# Mutations in an antibody Fv against a Burkholderia cupin protein

The target was an (S)-ureidoglycine aminohydrolase cupin domain-containing protein from Burkholderia.

Target sequence: MPAVLDISAITDALAPNGEPVQYRVPPAKLIAGDPLQTLTPGFTSPCGRFSTGIWESTPGRWHVAYTEAEYCEILEGTSVIADPEGNTKTVRAGDRFVIPPGFRGTWEVVERTRKIFVAYDEQPPA

Starting Fv, with heavy (H:) and light (L:) chains each numbered sequentially: VH: EVQLVESGAEVKKPGSSVKVSCKASGDTFRNFILSWVRQAPGQGLEWMGGIVIYDDTTNYAQKFQGRVTITADESTSTAYMELSSLRSEDTAVYYCARLGIFKLPSEPSRLGLGVWGQGTTVTVSS VL: QSALTQPASVSGSLGQSVTISCTGSSSDSGDDLEVSWYQQHPGKAPNLMIYDDVRRLGVSNRFSGSKSGNTASLTISGLQAEDEADYYCSSFPSLTSGVFGGGTKLTVL

Co-folded model of the target and the binder:
């Protein structure tokens, strides 16, 4: 019988599918700053299509393109998501939203942002 | 913390078979994806085959097709690799390793063998 | 799914940078080659350093992965004596299909 997993306490618990990783935005996608990103994976389904975890980033702005549907819940900070037509959504601690598959635009971290994410991507890894 | 502990060293005669075990702990075994990788003395790493524990899907490198069988026992959290019709060139260290998968928001998932067993030395001699 | 080719050896002096290449077969997909990088010291199991372009927790920022077309590269800057080891690239065309490069021996002069 699989256990029910707690995703929200990553700093105090082992991630079920791996250890935290750190990375930077690829130069081709970077617009401003030098954001450092930390991902703590949560549960990932065996096929790789369903993933959860905690993500955070220091300030910066970069291009994003989502193949996955992604539920986001902001735990800390402030970010601005913009589409190519300049429409913006400012997100802060407590905000919950979905980025649909096919969304392209920019993500700007104004104040260090930390989020829970849940992703579903019909395209398997590799 | 995820750990993989392999069975002890084996000395085998040509034409016989060997079955190496890999006992997993530290996470839900059903969600593991395992690979078997060998390394002959002074040689590089050679991928032999893999298994998705959840649905028992297996695949083997062409070189070993017909001689290798990978299985798993969920009740003991143990995977097995059996190599038949042994030859002297099968003398090697045999590793089991867990494939890690994690999703980066707005990016493709990343893959890598993040947890390795200590290795099982198999010596094939007459 | 394709063979991965690495140079048999590379060398560099303390404090310098070296790059280890990993080249796959040509691909009709147009996607860049994605590999993971492993360090292996004598007598030890391989140790995953980098998932494509993402460093594993605790891996020095002196190690970086990059890719272009069918070639992936591991760059090690500020070479230190303990960097002397064998390095492997690996790709996973599917969850149950993997391949390793032949390995590169790094010598620190």
């Amino acid at each position: 019988m699989p256990a029910v997993l707690d995703i929200s306490a990553i700093t105090d618990a082992l991630a079920p599918n791996g250890e935290p990783v750190q990375y930077r935005v690829p130069p081709a996608k970077l617009i401003a700053g030098d954001p450092l990103q930390t991902l703590t994976p949560g549960f990932t389904s065996p096929c790789g299509r369903f993933s959860t975890g905690i993500w955070e980033s220091t300030p910066g702005r970069w291009h994003v393109a989502y193949t996955e549907a992604e539920y986001c819940e902001i735990l800390e900070g402030t970010s601005v998501i913009a589409d190519p037509e300049g429409n913006t959504k400012t997100v802060r601690a407590g905000d919950r939203f979905v980025i649909p598959p096919g969304f392209r635009g920019t993500w700007e971290v104004v104040e260090r942002t930390r989020k829970i994410f849940v992703a579903y991507d019909e395209q398997p890894p590799a | 913390e995820v750990q993989l502990v392999e069975s002890g060293a084996e000395v085998k005669k040509p034409g016989s078979s060997v079955k190496v075990s890999c006992k997993a702990s530290g996470d839900t075994f059903r969600n593991f994806i395992l690979s078997w990788v060998r390394q002959a003395p002074g040689q590089g790493l050679e991928w032999m085959g893999g298994i998705v524990i959840y649905d028992d899907t297996t695949n083997y490198a062409q070189k070993f097709q017909g001689r290798v069988t990978i299985t798993a026992d969920e009740s003991t959290s143990t995977a097995y690799m059996e190599l038949s019709s042994l030859r002297s060139e099968d003398t090697a260290v045999y590793y089991c390793a867990r494939l890690g998968i994690f999703k980066l928001p707005s990016e493709p998932s990343r893959l890598g063998l993040g947890v390795w067993g200590q290795g099982t030395t198999v010596t094939v001699s007459s | 799914q394709s063979a991965l080719t690495q140079p048999a050896s590379v060398s560099g002096s303390l404090g310098q940078s070296v790059t280890i290449s990993c080249t796959g077969s040509s691909s009709d997909s147009g996607d860049d080659l994605e590999v993971s990088w492993y360090q292996q010291h004598p007598g030890k199991a391989p140790n995953l350093m980098i998932y494509d372009d993402v460093r594993r927790l605790g891996v020095s920022n002196r190690f970086s992965g990059s890719k272009s077309g069918n070639t992936a590269s591991l760059t090690i800057s500020g070479l230190q004596a303990e960097d002397e080891a064998d390095y492997y690239c690996s790709s996973f065309p599917s969850l149950t299909s993997g391949v390793f490069g032949g390995g590169t021996k790094l010598t620190v002069l």

All structures and outcomes here came from prediction rather than measurement, and real binding may differ.

## Step 1: H:Gly100→Ile

H:Gly100, in CDR-H3, had no stable contact with the target. Replacing it with isoleucine was predicted to improve binding, and the variant became the current lead.

The new side chain only brushed target Asn17, while neighbouring H:Ile101 moved from target Thr44 to Pro125. So little added contact hardly explains the gain. A β-branched residue allows far fewer backbone conformations than glycine, so it may have helped by steadying the loop.

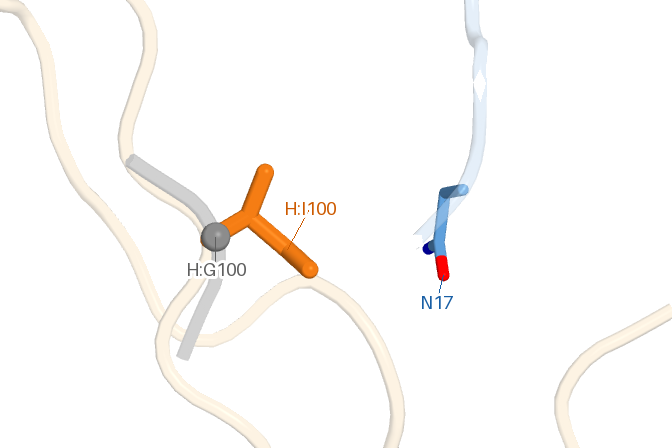
H:Gly100→Ile beside target Asn17, with the old residue in gray, the new side chain in orange and the target in blue. Throughout, dashed lines are the polar contacts of just the one model drawn; the description keeps to bonds found in a majority of the models.

## Step 2: H:Leu104→Trp and H:Val115→His

Both positions lay in CDR-H3, where H:Leu104 rested against target Tyr23 and H:Val115 grazed Asn17. The pair was predicted to impair binding severely and was dropped.

The tryptophan reached target Tyr23 and Leu39, and the histidine found no lasting partner. Elsewhere, H:Lys103 lost target Phe117, L:Val54 lost Val21 and L:Leu57 lost Pro20. The bulky indole may have pushed the nearby light chain off the surface, although the histidine could also have contributed.

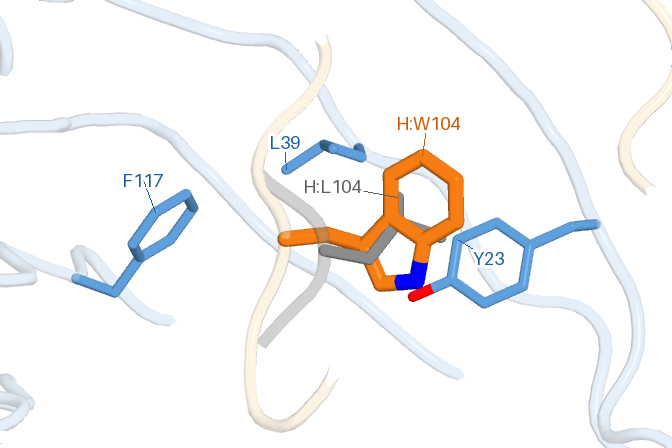
H:Leu104→Trp with target Tyr23, Leu39 and Phe117.

## Step 3: H:Ile101→Gly and H:Glu107→Trp

In the same loop, H:Ile101 lay against target Pro125 and H:Glu107 formed a salt bridge with Lys29. Predicted binding was greatly impaired by the two mutations, and the current lead stood.

The variant could not be placed reliably on the target, so there were no new contacts to interpret. Glycine could have loosened the loop, and tryptophan removed the charge that paired with the lysine. Either might have been enough.

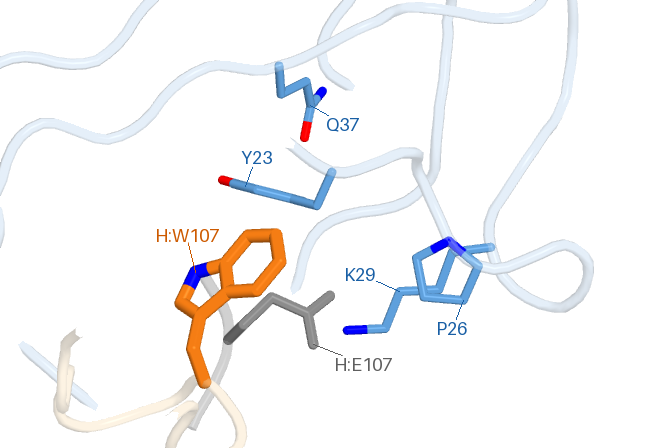
H:Glu107→Trp with target Tyr23, Pro26, Lys29 and Gln37.

## Step 4: H:Ser106→Met

H:Ser106, in the middle of CDR-H3, sat against target Val64 and Tyr66 and made a backbone hydrogen bond to Glu68. Methionine here was predicted to impair binding sharply and was not kept.

It retained both packing partners and added target Trp55, Trp62 and Trp107, but the hydrogen bond disappeared. H:Lys103 also left target Phe117, and H:Pro105 left Glu70. Fitting a long side chain among those aromatic rings probably displaced the loop, at a cost the extra hydrophobic contact could not repay.

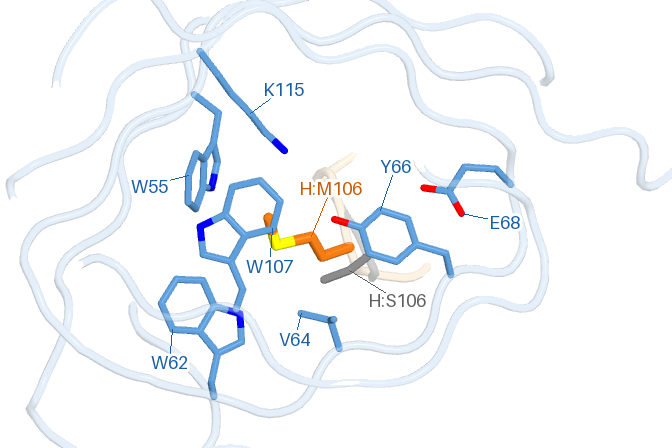
H:Ser106→Met among target Trp55, Trp62, Val64, Tyr66, Glu68 and Trp107.

## Step 5: H:Ser106→Phe and L:Phe92→Leu

The same serine, with its contacts to target Val64, Tyr66 and Glu68, was changed alongside L:Phe92, a CDR-L3 residue that just reached target Ala126. This combination was predicted to impair binding by a wide margin, leaving the current lead in place.

H:Phe106 lodged among target Trp55, Trp62, Val64 and Tyr66 without the bond to Glu68, and L:Leu92 had no persistent contact. H:Arg98 and L:Tyr51 gained hydrogen bonds to the target, but H:Lys103 lost its packing against Glu68 and Phe117. The resemblance to the methionine variant suggested that bulk at H:106 was the problem, though the light-chain mutation was not tested alone.

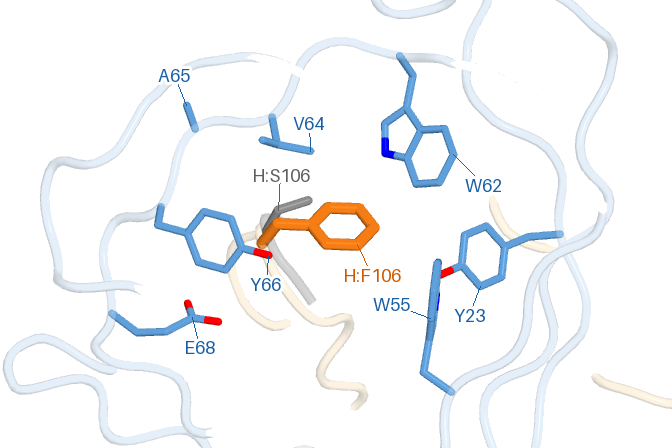
H:Ser106→Phe with target Trp55, Trp62, Val64, Tyr66 and Glu68.

## Step 6: H:Pro105→Leu

H:Pro105 of CDR-H3 nestled among target Trp55, Glu70, Lys115 and Phe117. Leucine was predicted to impair binding heavily, so the proline stayed.

The leucine exchanged Lys115 for target Leu39 and kept the other partners. H:Phe102 came away from target Leu39 and Pro41, while new contacts formed along Pro16 to Gly18. Proline restricts the backbone as well as filling space, and losing that restraint plausibly changed how the whole loop was seated.

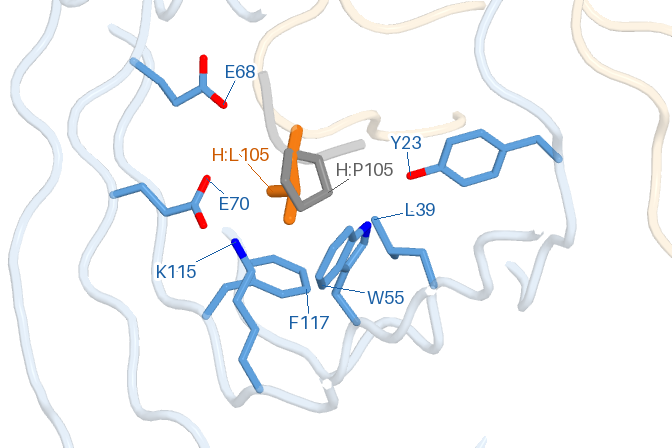
H:Pro105→Leu with target Leu39, Trp55, Glu70, Lys115 and Phe117.

## Step 7: H:Pro105→Val and L:Val54→Ile

This step replaced the proline beside target Trp55 and Phe117 together with L:Val54 of CDR-L2, which touched target Val21 and Tyr23. A large impairment of binding was predicted, and neither mutation was retained.

The Fv shifted on the target. H:Val105 met target Trp55, Tyr66, Lys115 and Phe117, L:Ile54 held only Tyr23, and H:Phe102 again lost Leu39 and Pro41. Valine is close to proline in size, which hinted that the ring itself mattered, but the larger light-chain residue could also have moved the pose.

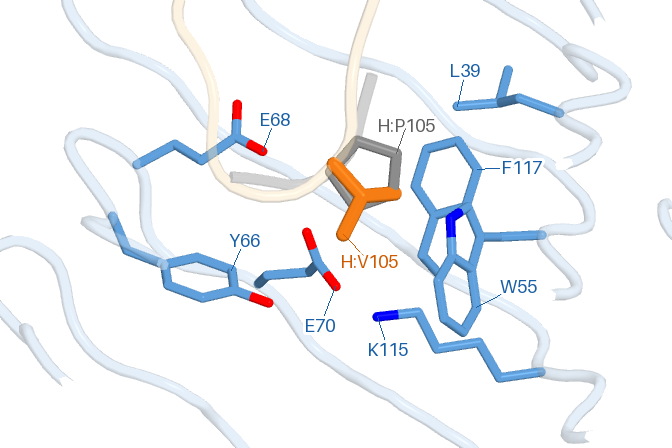
H:Pro105→Val with target Trp55, Tyr66, Glu70, Lys115 and Phe117.

## Step 8: H:Leu104→Ile and H:Pro105→Gln

Of these CDR-H3 neighbours, the leucine contacted target Tyr23 and the proline contacted Trp55, Glu70, Lys115 and Phe117. Mutating both was predicted to impair binding, though less drastically than the other proline replacements, and the current lead was kept.

H:Ile104 stayed on Tyr23. H:Gln105 lay against target Trp55 and Tyr66 and hydrogen-bonded to Tyr66 and Lys115, but no longer touched Glu70 or Phe117. Those polar bonds may have partly offset the loss of the ring.

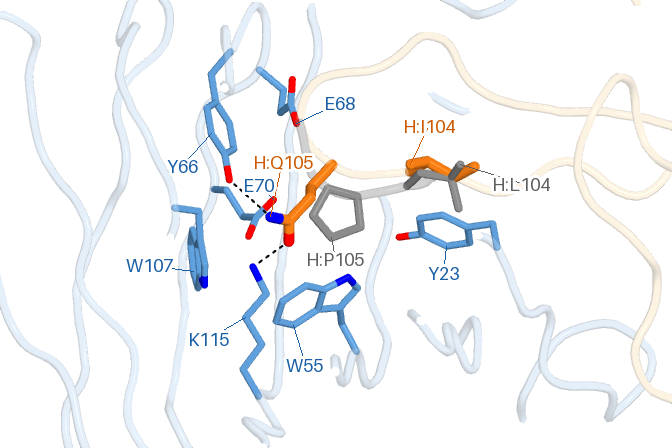
H:Pro105→Gln and H:Leu104→Ile with target Tyr23, Trp55, Tyr66 and Lys115.

## Step 9: H:Lys103→Val

H:Lys103 extended from CDR-H3 against target Ser51, Glu68 and Phe117, forming a salt bridge with the glutamate. On its own, the mutation to valine was predicted to impair binding severely, and it was discarded.

Of those partners, valine reached only Ser51, and H:Pro105 slipped away from target Glu70 and Lys115. The site appeared to need the lysine's length and positive charge, and a short hydrophobic side chain offered neither.

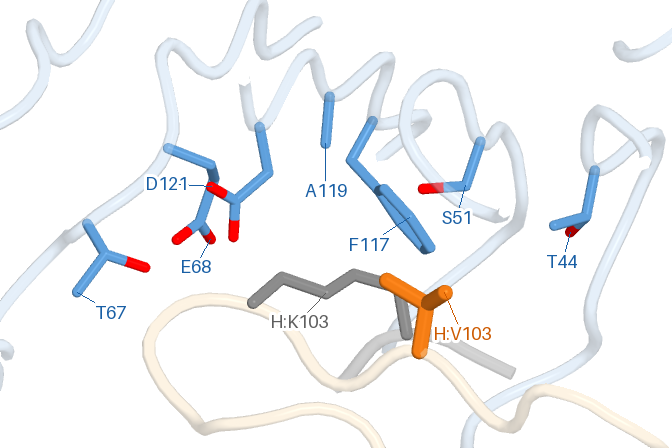
H:Lys103→Val with target Ser51, Glu68, Phe117, Ala119 and Asp121.

## Step 10: H:Val52→Asn and L:Leu57→Ile

H:Val52 in CDR-H2 had no regular partner, while L:Leu57 in CDR-L2 lay over target Glu19 and Pro20. Together the mutations were predicted to improve binding, and both joined H:Ile100 in the current lead.

The asparagine formed a hydrogen bond to the backbone of target Pro46, which a valine side chain cannot do. The isoleucine kept Pro20 and gave up Glu19. The new bond offered a plausible explanation, but the two contributions could not be separated.

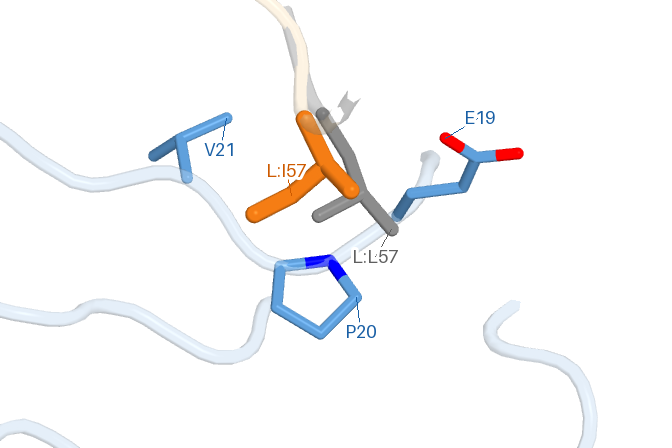
L:Leu57→Ile with target Glu19, Pro20 and Val21.

## Step 11: H:Ile33→Phe and L:Ile57→Lys

H:Ile33 of CDR-H1 made glancing contact with target Pro46, and the newly installed L:Ile57 leaned on Pro20. The double mutation was predicted to impair binding and was set aside.

The phenylalanine packed against Pro46, and the lysine left Pro20 for a salt bridge with target Glu19. However, H:Asn52 lost its bond to Pro46, and L:Leu95 moved off target Cys47. The aromatic ring may have crowded that target loop, and a surface salt bridge often gains little because both charges are already well solvated.

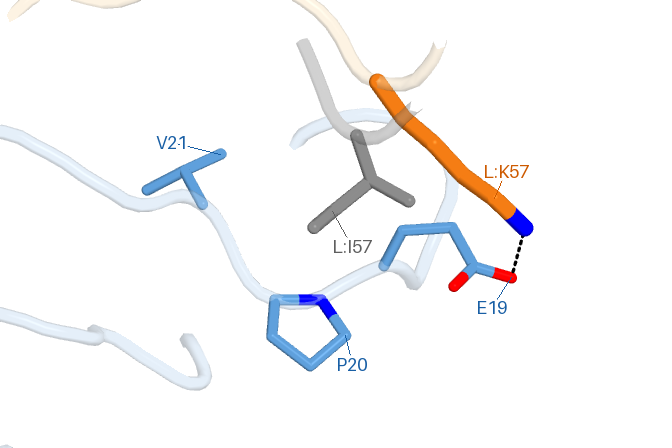
L:Ile57→Lys with target Glu19, Pro20 and Val21.

## Step 12: H:Thr28→Asn

H:Thr28, in CDR-H1, only skimmed target Pro2. Asparagine was predicted to leave binding essentially unchanged, and the current lead kept its threonine.

The new residue touched Pro2 just as lightly, as might be expected of a small polar exchange at the rim. Elsewhere, L:Arg56 gained a salt bridge to target Glu19 and L:Leu95 reached Pro125, without evident benefit.

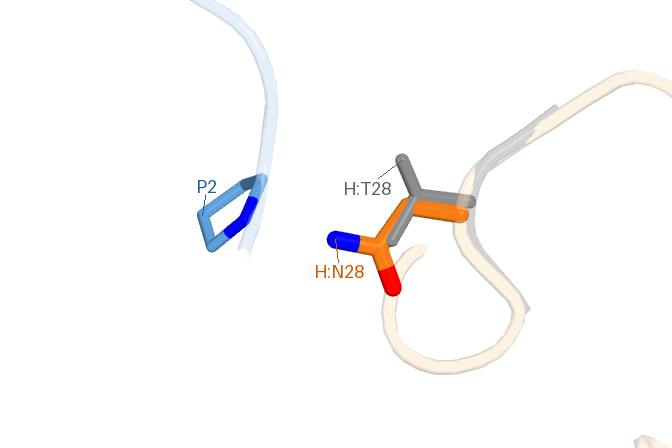
H:Thr28→Asn beside target Pro2.

## Step 13: H:Phe102→Trp and H:Ser106→Ile

Within CDR-H3, H:Phe102 covered target Val21, Leu39 and Pro41, while H:Ser106 engaged Val64, Tyr66 and Glu68. These mutations were predicted to impair binding greatly, and neither went forward.

No dependable binding geometry emerged. Isoleucine fitted the pattern of larger residues faring badly at H:106, but the tryptophan may also have been too big for its site.

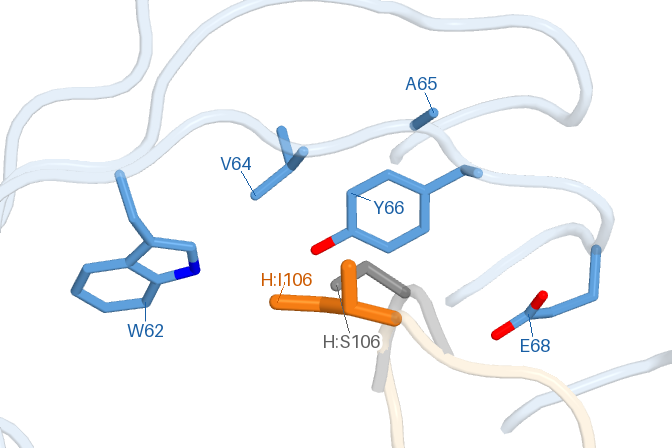
H:Ser106→Ile with target Trp62, Val64, Ala65, Tyr66 and Glu68.

## Step 14: H:Phe102→Ile and H:Ser109→Leu

Here the phenylalanine over target Val21, Leu39 and Pro41 was changed along with H:Ser109, further along CDR-H3 and in faint contact with target Pro125. Binding was predicted to improve, and the variant became the current lead.

H:Ile102 kept only Val21, while H:Leu109 settled against target Pro124 and made a main-chain hydrogen bond with the Pro125 backbone. H:Ile33, H:Arg98 and H:Ile100 gained packing against target Pro46, Asn17 and Gly18 respectively, although H:Lys103 lost Phe117 and L:Ile57 lost Pro20. Leucine may have secured the target's proline-rich tail, and the smaller residue at H:102 may have let the loop sit closer, but neither was tested alone.

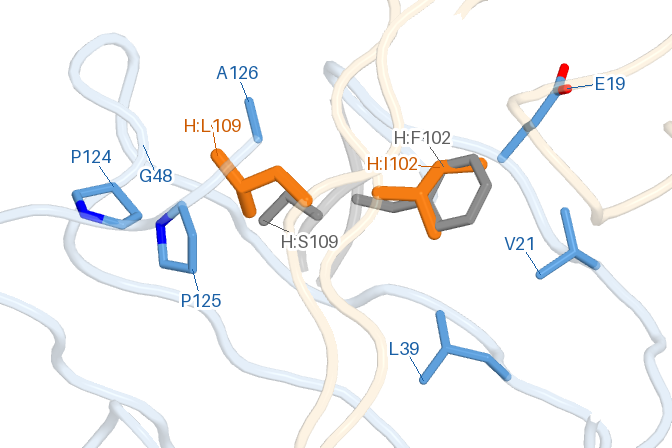
H:Phe102→Ile and H:Ser109→Leu with target Val21, Leu39, Pro124 and Pro125.

## Step 15: H:Thr28→Asn

In this background, H:Thr28 of CDR-H1 had no consistent contact with the target. The mutation was predicted to make no appreciable difference to binding and was not adopted.

The asparagine made only marginal contact with target Pro2, again suggesting a position too peripheral to matter much.

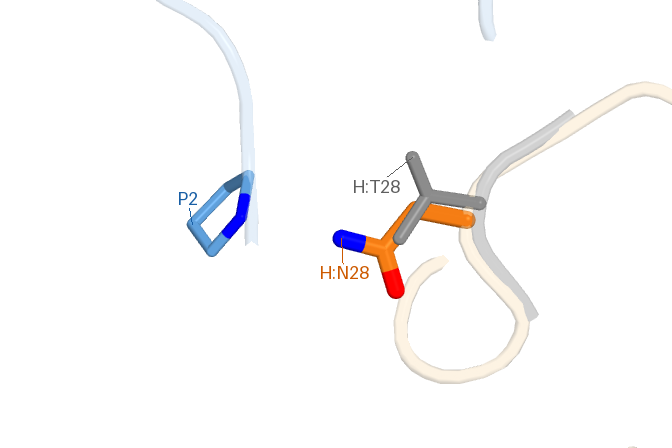
H:Thr28→Asn with target Pro2.

## The best design

The design from step 14 ranked highest, with predicted binding much improved over the start. It carried H:Val52→Asn, H:Gly100→Ile, H:Phe102→Ile, H:Ser109→Leu and L:Leu57→Ile.

Final sequence: VH: EVQLVESGAEVKKPGSSVKVSCKASGDTFRNFILSWVRQAPGQGLEWMGGINIYDDTTNYAQKFQGRVTITADESTSTAYMELSSLRSEDTAVYYCARLIIIKLPSEPLRLGLGVWGQGTTVTVSS VL: QSALTQPASVSGSLGQSVTISCTGSSSDSGDDLEVSWYQQHPGKAPNLMIYDDVRRIGVSNRFSGSKSGNTASLTISGLQAEDEADYYCSSFPSLTSGVFGGGTKLTVL

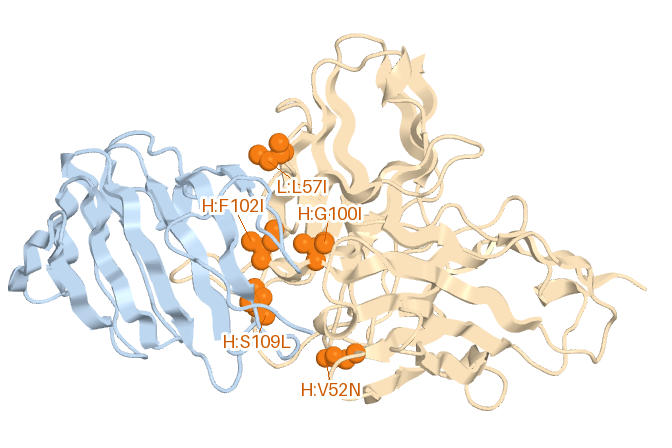
The whole final complex, with the target in pale blue, the binder in pale orange and the side chains that differ from the start as orange spheres.

## What this target wants from a binder

The predictions favored an interface carried by CDR-H3 with its centre intact. That meant a long, positive side chain at H:103 for target Glu68, proline at H:105 against Trp55, Lys115 and Phe117, and a small residue at H:106 that preserved the backbone bond to Glu68. Single mutations supported each of these. An aliphatic residue at H:104 against target Tyr23 and Leu39, and an acid at H:107 facing Lys29, also appeared favorable, though they were changed only in pairs.

Around that centre, the predictions favored isoleucine over glycine at H:100 and, as a pair, isoleucine at H:102 on target Val21 with leucine at H:109 on the tail. They also favored a hydrogen-bond donor at H:52 for the target Pro46 backbone, combined with isoleucine at L:57. In the best design that isoleucine joined L:Tyr51, L:Val54 and L:Arg56 in covering target Glu19, Val21 and Tyr23.

The predictions argued against enlarging H:106, replacing H:Pro105 or removing the lysine at H:103. Every variant that introduced tryptophan or phenylalanine also fared worse, though always with a second mutation present. Added contacts did not improve predicted binding when they came at the expense of the loop's central interactions.